Researcher: The target is a bacterial anti-sigma factor antagonist: MATVNVEQTQQGVVLKIDGRFDFNLHGEFRDAYEGALRENEPAKFIIDMAGTEYMDSSALGMLLILRDRLGCNSNRQVIVNCNKDILEILQVSNFDKLFTIQ

The starting binder is a nanobody: QVQLQESGGGLVQAGGSLRLSCAASERTSNILVRGWFRQAPGREREFLAQILWFVGLTYYAESVKDRTTISRDNAKNTVYLEMNNLNADDTGIYFCAAVEIIIRGGRPLKTYWGQGTQVTVSS

Structure prediction before any mutation:
């Protein structure tokens, strides 16, 4: 079972993704960032993957949709706390060329 | 288990164009990317292009991006490579690859390779 938890912070909005980041999460992921954008225009989104055990191409697509929503050349999204497996997926897909990954 | 088969290689005149196909034996939602590589005589295998399977986003090696296109046909489970303005340096064996997300036992990804198809560019 996967969840998206939203936390407002001074640094921006944290989207914490726990479990499987796949297509089943798409509605919850979209609702999370659209909700944050309606409430405030946050300086950036922090995508916290500390609890993310799995991701696939649909998850990559969801990240691209958010990136497009925020302006494609924006540093308004940062991916953090990836485990080794998730990081390899991001690197093989060349997402390190599109996102800041810490 | 995914099996990949390249086709469309052969002899091409310099300045000409190449269109390769790579059919996959199985459909699986776990495929991250499909891609193309080549290996010239005496050289290491060189990345050319990839396509994120689900979303269709492409990425190209800088050396060939101006004359290369990767595309897909989901109905045929097939990936294509088109390359224009060929020269002798493009001679080599062209391989397709598929990368599957598996996430177990310290290995998140598995790469499958085709057997390769020879492309020879003549003057």
């Amino acid at each position: 079972m996967a969840t998206v938890n939203v936390e407002q912070t001074q640094q921006g909005v944290v989207l914490k993704i726990d479990g499987r980041f796949d297509f089943n999460l798409h509605g919850e992921f979209r609702d999370a960032y659209e909700g944050a954008l309606r409430e405030n225009e946050p300086a950036k989104f922090i995508i916290d993957m500390a609890g993310t055990e799995y991701m696939d191409s649909s998850a990559l697509g969801m990240l691209l949709i958010l990136r497009d929503r925020l302006g494609c050349n924006s540093n308004r999204q940062v991916i953090v706390n990836c485990n080794k497996d998730i990081l390899e997926i991001l690197q093989v897909s060349n997402f390190d060329k599109l996102f800041t990954i810490q | 288990q995914v099996q990949l088969q390249e086709s469309g290689g052969g002899l091409v005149q310099a300045g000409g164009s190449l269109r390769l196909s790579c059919a996959a034996s199985e459909r699986t939602s776990n495929i991250l990317v499909r891609g193309w590589f080549r290996q010239a005589p005496g050289r290491e295998r060189e990345f050319l292009a990839q396509i994120l399977w689900f979303v269709g986003l492409t990425y190209y090696a800088e050396s060939v991006k101006d004359r290369t296109t990767i595309s897909r046909d989901n109905a045929k489970n097939t990936v294509y490579l088109e390359m224009n303005n060929l020269n002798a340096d493009d001679t080599g064996i062209y391989f397709c690859a598929a990368v599957e997300i598996i996430i177990r036992g310290g290995r998140p990804l598995k790469t499958y390779w085709g057997q390769g198809t020879q492309v020879t560019v003549s003057s």

Modeller: Every structure, gain, loss and neutral result discussed here is a computational estimate, not a measurement.

Researcher: Numbering each chain sequentially, do the nanobody mutations L32K and F54L improve complementarity with the target?

Modeller: No, predicted binding worsens sharply. In the starting design, our reference, L32 in CDR1 rests against target I89 and V92, and F54 in CDR2 against target S57 and S58. The variant has no reliable pose. A charged lysine may suit that hydrophobic patch poorly, but its effect cannot be separated from that of F54L.

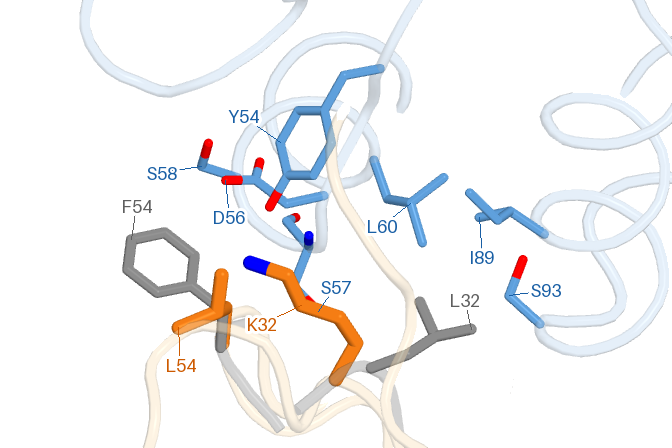
L32K and F54L are overlaid on the reference pose, with old side chains gray, new ones orange, and target Y54, D56, S57, S58, L60, I89 and S93 blue. Here and below, any dashes link polar atoms that lie close in one sampled model; a bond that most other predictions lack is treated as absent in the text.

Researcher: Would F54L, Y59R, I103V and P108D together count as affinity-maturing?

Modeller: No, they severely erode predicted affinity. In the reference, Y59 in CDR2 meets target N94. In CDR3, I103 meets target Y54, and P108 meets target D85 and E88. The variant cannot be placed with confidence, though an aspartate beside those two acidic residues is a plausible source of repulsion.

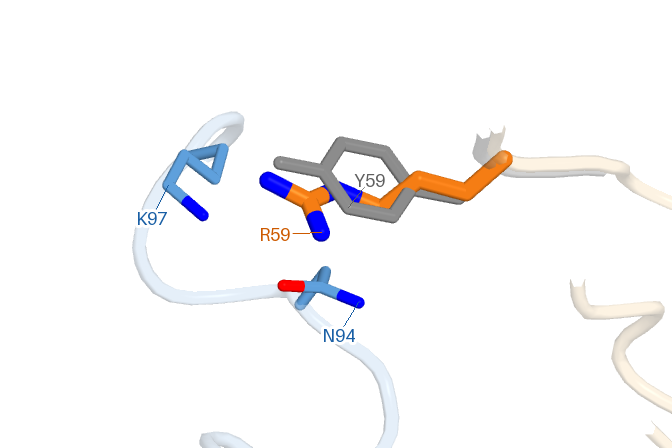
Y59R is overlaid on the reference pose beside target N94 and K97.

Researcher: If the reference acquires Y59W and I101T, which way would binding move?

Modeller: Far downward, the predictions say. I101 in CDR3 normally lies against target Y54 and D56. Threonine offers less hydrocarbon there, while tryptophan may be too bulky beside target N94. Without a dependable pose, either explanation remains possible.

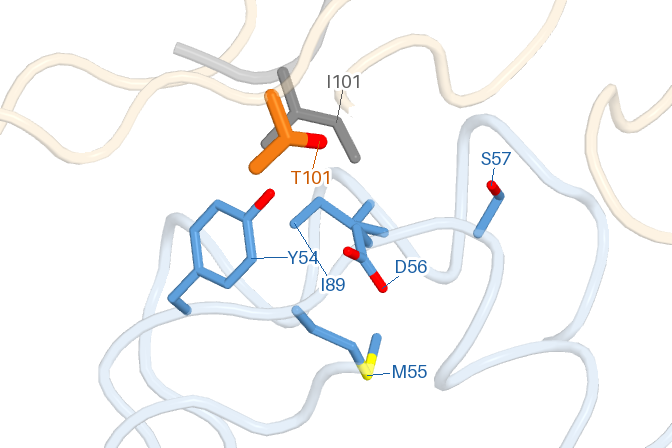
I101T is shown with target Y54, M55, D56, S57 and I89.

Researcher: Do Y59F and L109F make the surfaces fit better?

Modeller: No, modelled binding worsens. F59 keeps the contact with target N94 and adds target L98. In CDR3, L109 touches target E88, I89 and V92, whereas F109 misses I89. Binder P108 picks up that isoleucine, and binder L32 loses target V92. A flat ring may follow this helix less well than leucine does, although neither mutation is isolated.

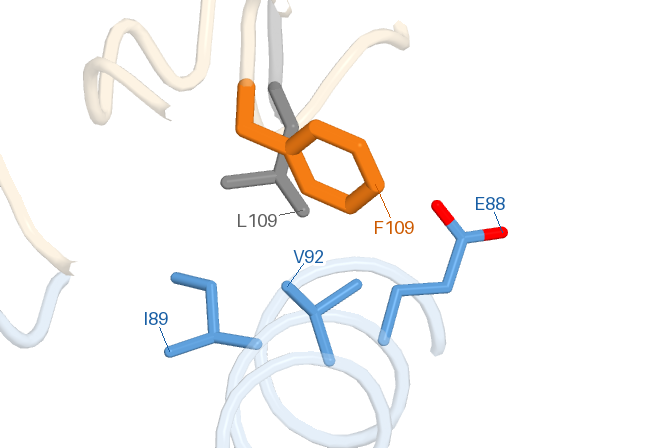
L109F is shown with target E88, I89 and V92.

Researcher: Would N30A with F54Q mature affinity?

Modeller: No, predicted affinity stays about flat. N30 in CDR1 only grazes target Y54, and alanine makes no lasting contact. Binder Q54 keeps target S57 but gives up S58, while binder L32 loses target V92. An aromatic ring seems dispensable beside these small, polar serines. The reference stays the same.

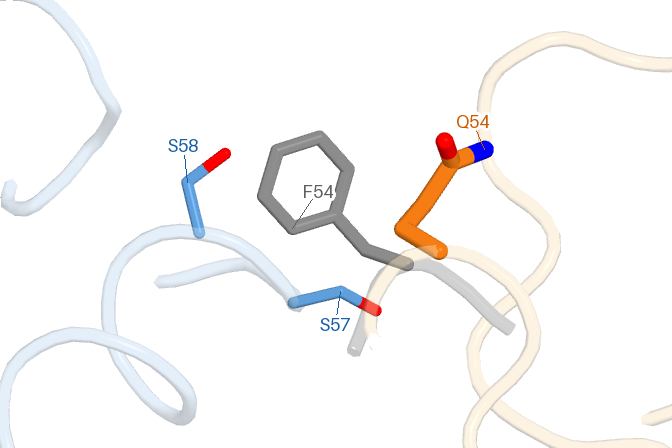
F54Q is shown with target S57 and S58.

Researcher: Suppose the reference takes F54Q and Y59F. Where does binding go?

Modeller: Upward, by prediction, and this variant becomes the reference. Binder Q54 again touches only target S57, F59 reaches target L98 as well as N94, and L52 in CDR2 loses target F95. Removing the tyrosine hydroxyl may suit the nearby leucine, while glutamine is a reasonable neighbor for serine. Each mutation also appears in an earlier variant that brings no gain, so the accompanying changes matter and neither earns sole credit.

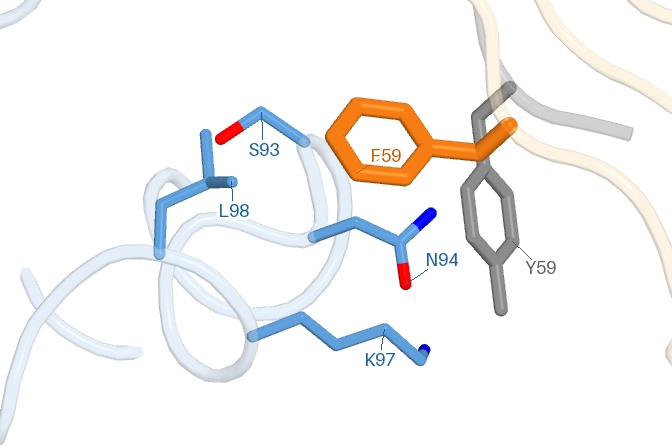
Y59F is shown with target S93, N94, K97 and L98.

Researcher: Do G105A and R107K improve complementarity?

Modeller: No, computed binding is essentially unchanged. Neither CDR3 position has a stable contact with the target before or after, which may be why adding a methyl group and exchanging one positive side chain for another matters so little. The reference stands.

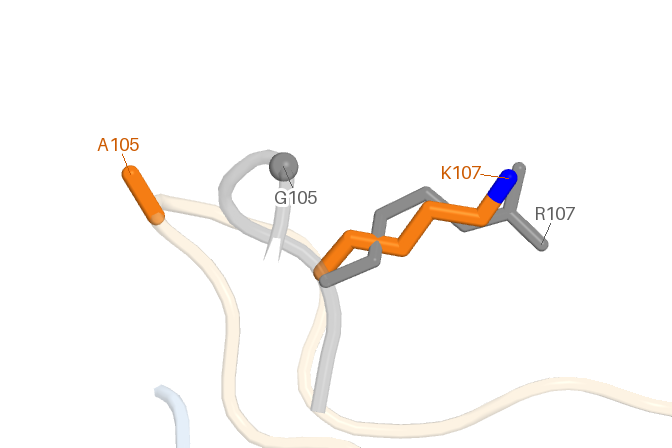
G105A and R107K are shown with no target residue close enough to draw.

Researcher: Would V33L and E100L, together with G105A and R107K, be affinity-maturing?

Modeller: Yes, predicted affinity matures, and all four enter the reference. V33 in CDR1 only brushes target V92 and S93, while the longer leucine settles against V92. Its binder neighbor L32 loses its packing against target I89 and V92. The other three positions make no steady target contact before or after.

Since G105A and R107K are neutral as a pair, the gain probably involves V33L, E100L or both. Better hydrophobic packing could explain a contribution from V33L, but the contacts do not explain any from E100L in CDR3.

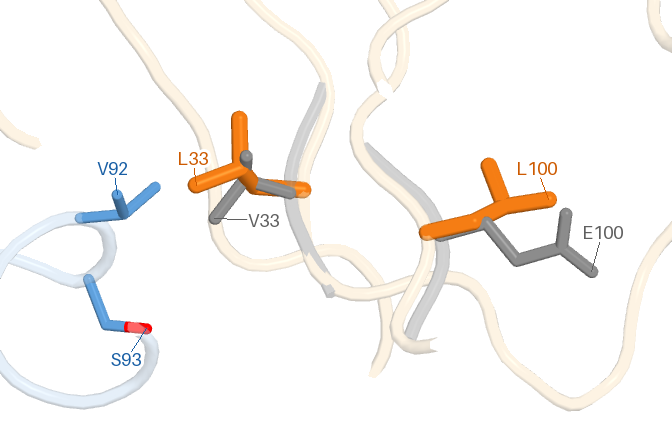
V33L and E100L are shown with target V92 and S93.

Researcher: With I31E and I103F added, which direction would binding take?

Modeller: It is expected to rise, and both mutations carry forward. In CDR1, I31 makes a backbone hydrogen bond to target S57, which E31 merely skims. Where binder I103 touches only target Y54, F103 spans target Y54, D85 and I89. The larger ring plausibly bridges the target's loop and helix, though I31E may also contribute.

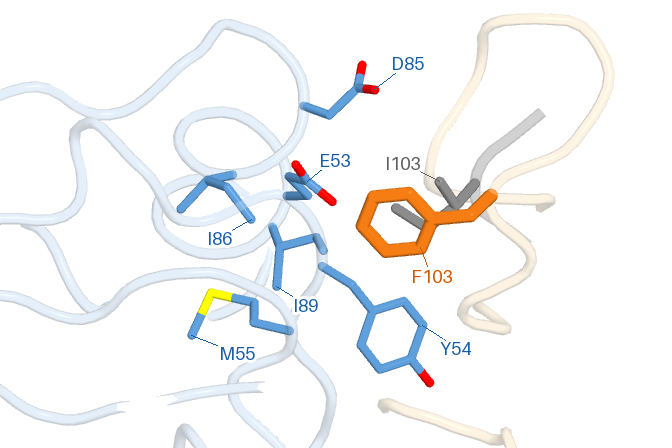
I103F is shown with target E53, Y54, M55, D85, I86 and I89.

Researcher: Do L52Q and P108D give a more complementary interface?

Modeller: No, predicted binding is much worse, with no trustworthy pose. In the reference, L52 sits against target S93, and P108 against target D85, E88 and I89. Both mutations make a nonpolar contact residue polar, and the aspartate again risks repulsion from the acidic helix.

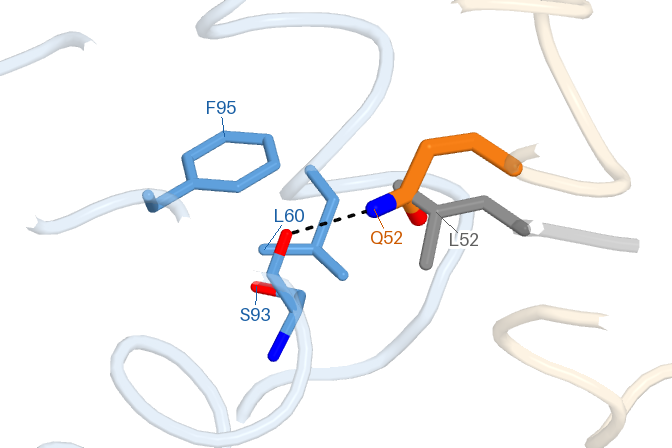
L52Q is shown with target L60, S93 and F95.

Researcher: Would pairing F59G with P108D mature affinity?

Modeller: No, computed affinity falls steeply, and the binder's placement is uncertain. Glycine removes the ring that covers target N94 and L98, while aspartate replaces the proline beside target D85 and E88. Every variant with P108D fares badly, which makes it suspect, but it never appears alone.

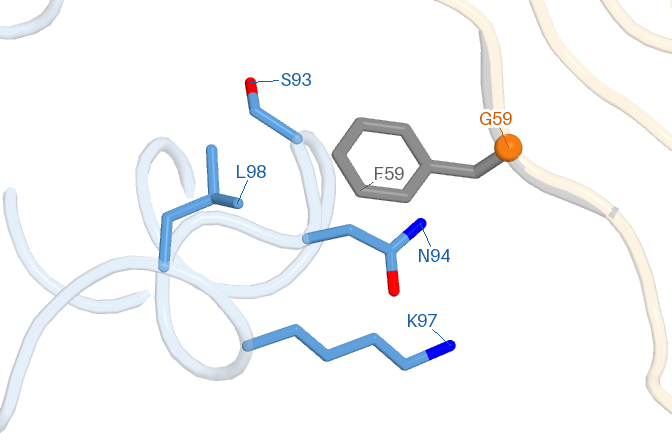
F59G is overlaid on the reference pose with target S93, N94, K97 and L98.

Researcher: If the reference acquires L33M, Q54H, F59S and I101H, how would binding shift?

Modeller: Strongly downward, in the predictions. Reference residues L33, Q54 and I101 touch target V92, S57 and D56 respectively, and F59 covers target N94 and L98. Shrinking that ring to serine may be costly, but four simultaneous changes and no reliable pose leave the cause open.

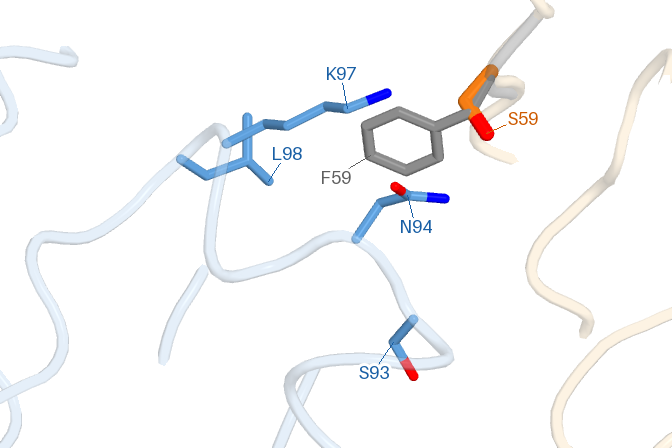
F59S is overlaid on the reference pose with target S93, N94, K97 and L98.

Researcher: Do L33I, V55W, I101K and P108Y improve the fit?

Modeller: No, modelled binding deteriorates greatly, and no convincing pose emerges. V55 in CDR2 touches target L64 in the reference, so all four mutations alter contact residues. Tryptophan there, or tyrosine in place of the compact proline, could crowd the target's helices. Lysine might in principle pair with target D56, but nothing here shows that it does.

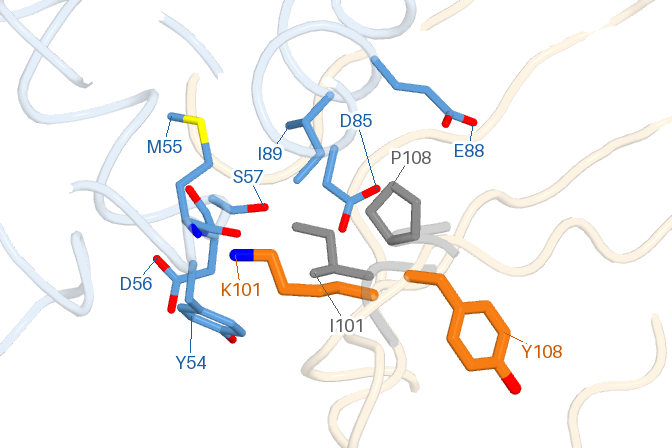
P108Y and I101K are overlaid on the reference pose with target Y54, M55, D56, S57, D85, E88 and I89.

Researcher: Would F103Y and P108Y qualify as affinity-maturing?

Modeller: No, they erode predicted affinity heavily. Binder Y103 keeps target Y54 but loses D85 and I89, and binder Y108 holds none of the proline's contacts. Elsewhere, binder L32 regains target I89, while binder V55 loses target L64. The added hydroxyl at 103, the added bulk at 108 or both may push this part of CDR3 off the helix.

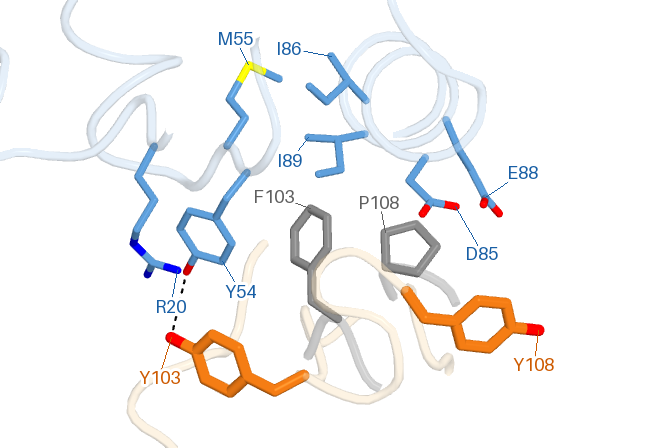
F103Y and P108Y are shown with target R20, Y54, M55, D85, I86, E88 and I89.

Researcher: Suppose the reference takes L32G and F103D. Which way does binding move?

Modeller: A long way down, by prediction, with no dependable pose. Binder L32 only lightly touches target S57, L60, I89 and S93, but glycine could loosen CDR1. F103D removes the ring spanning target Y54, D85 and I89 and would put a negative charge near D85. Either could contribute.

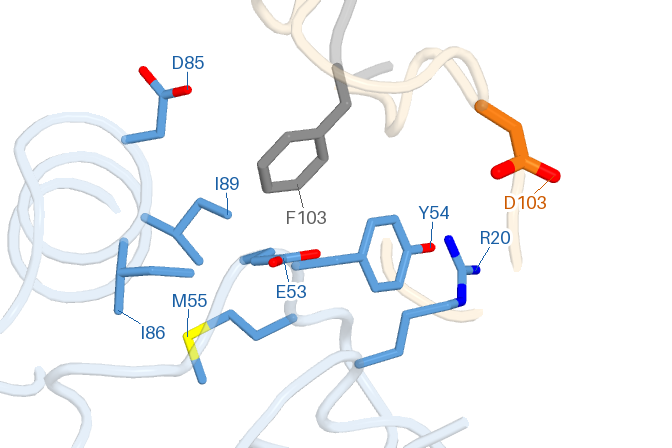
F103D is overlaid on the reference pose with target R20, E53, Y54, M55, D85, I86 and I89.

Researcher: Do L52H and F103I improve complementarity?

Modeller: No, predicted binding is far worse. Binder H52 still meets target S93, as leucine does, but the hydrogen bond from Q50 in CDR2 to the backbone of target V92 disappears. Binder I103 retains target Y54 and loses D85 and I89. That fits the idea that phenylalanine's reach matters, though a disturbance in CDR2 may share the blame.

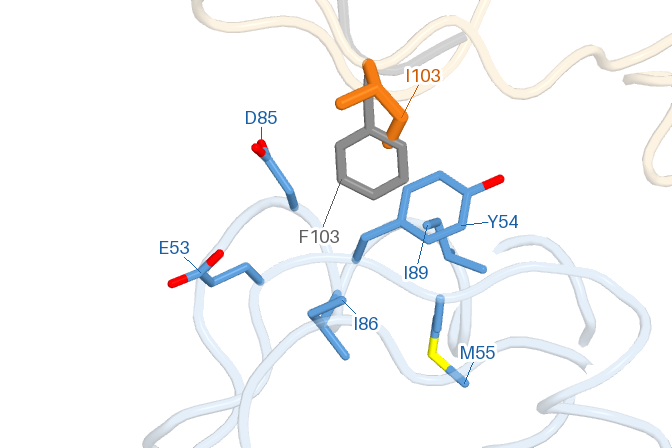
F103I is shown with target E53, Y54, M55, D85, I86 and I89.

Researcher: Which design is best overall?

Modeller: The reference carrying I31E, V33L, F54Q, Y59F, E100L, I103F, G105A and R107K. It is predicted to bind far better than the starting design, and its interface is modelled with confidence. Its sequence is: QVQLQESGGGLVQAGGSLRLSCAASERTSNELLRGWFRQAPGREREFLAQILWQVGLTFYAESVKDRTTISRDNAKNTVYLEMNNLNADDTGIYFCAAVLIIFRAGKPLKTYWGQGTQVTVSS

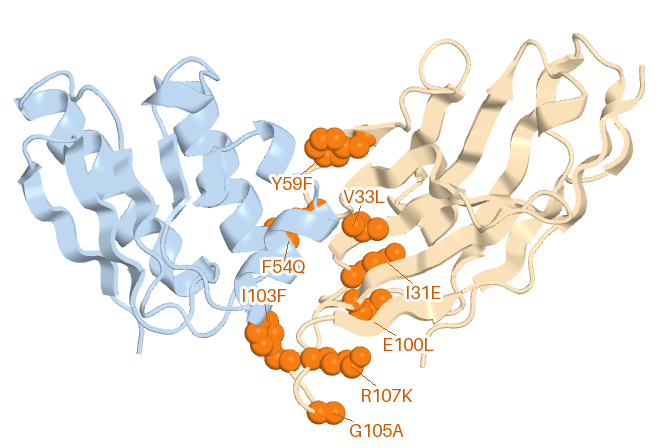
The whole final complex is shown with the target pale blue, the binder pale orange and the side chains that differ from the start as orange spheres.

Researcher: What does this target want from a binder?

Modeller: The predictions favor well-fitted nonpolar side chains along the target's helical surface from D85 to S93. On the binder, that means phenylalanine at 103 bridging to target Y54, compact proline at 108, and leucines at 33, 52 and 109, with Q50 hydrogen bonding to the backbone of target V92. Around that core, binder F59 covers target N94 and L98, binder V55 and L57 meet target L64, and binder I101 meets target D56. A polar glutamine serves at binder position 54, beside target S57.

They disfavor variants that put aspartate at binder positions 103 or 108 near the target's acidic residues, add aromatic bulk at 108 or 109, remove the ring at 59, or make 52 or 101 polar. Even tyrosine and isoleucine at 103 come with lost helix contacts. Because the mutations arrive in groups, these preferences for individual positions remain inferences.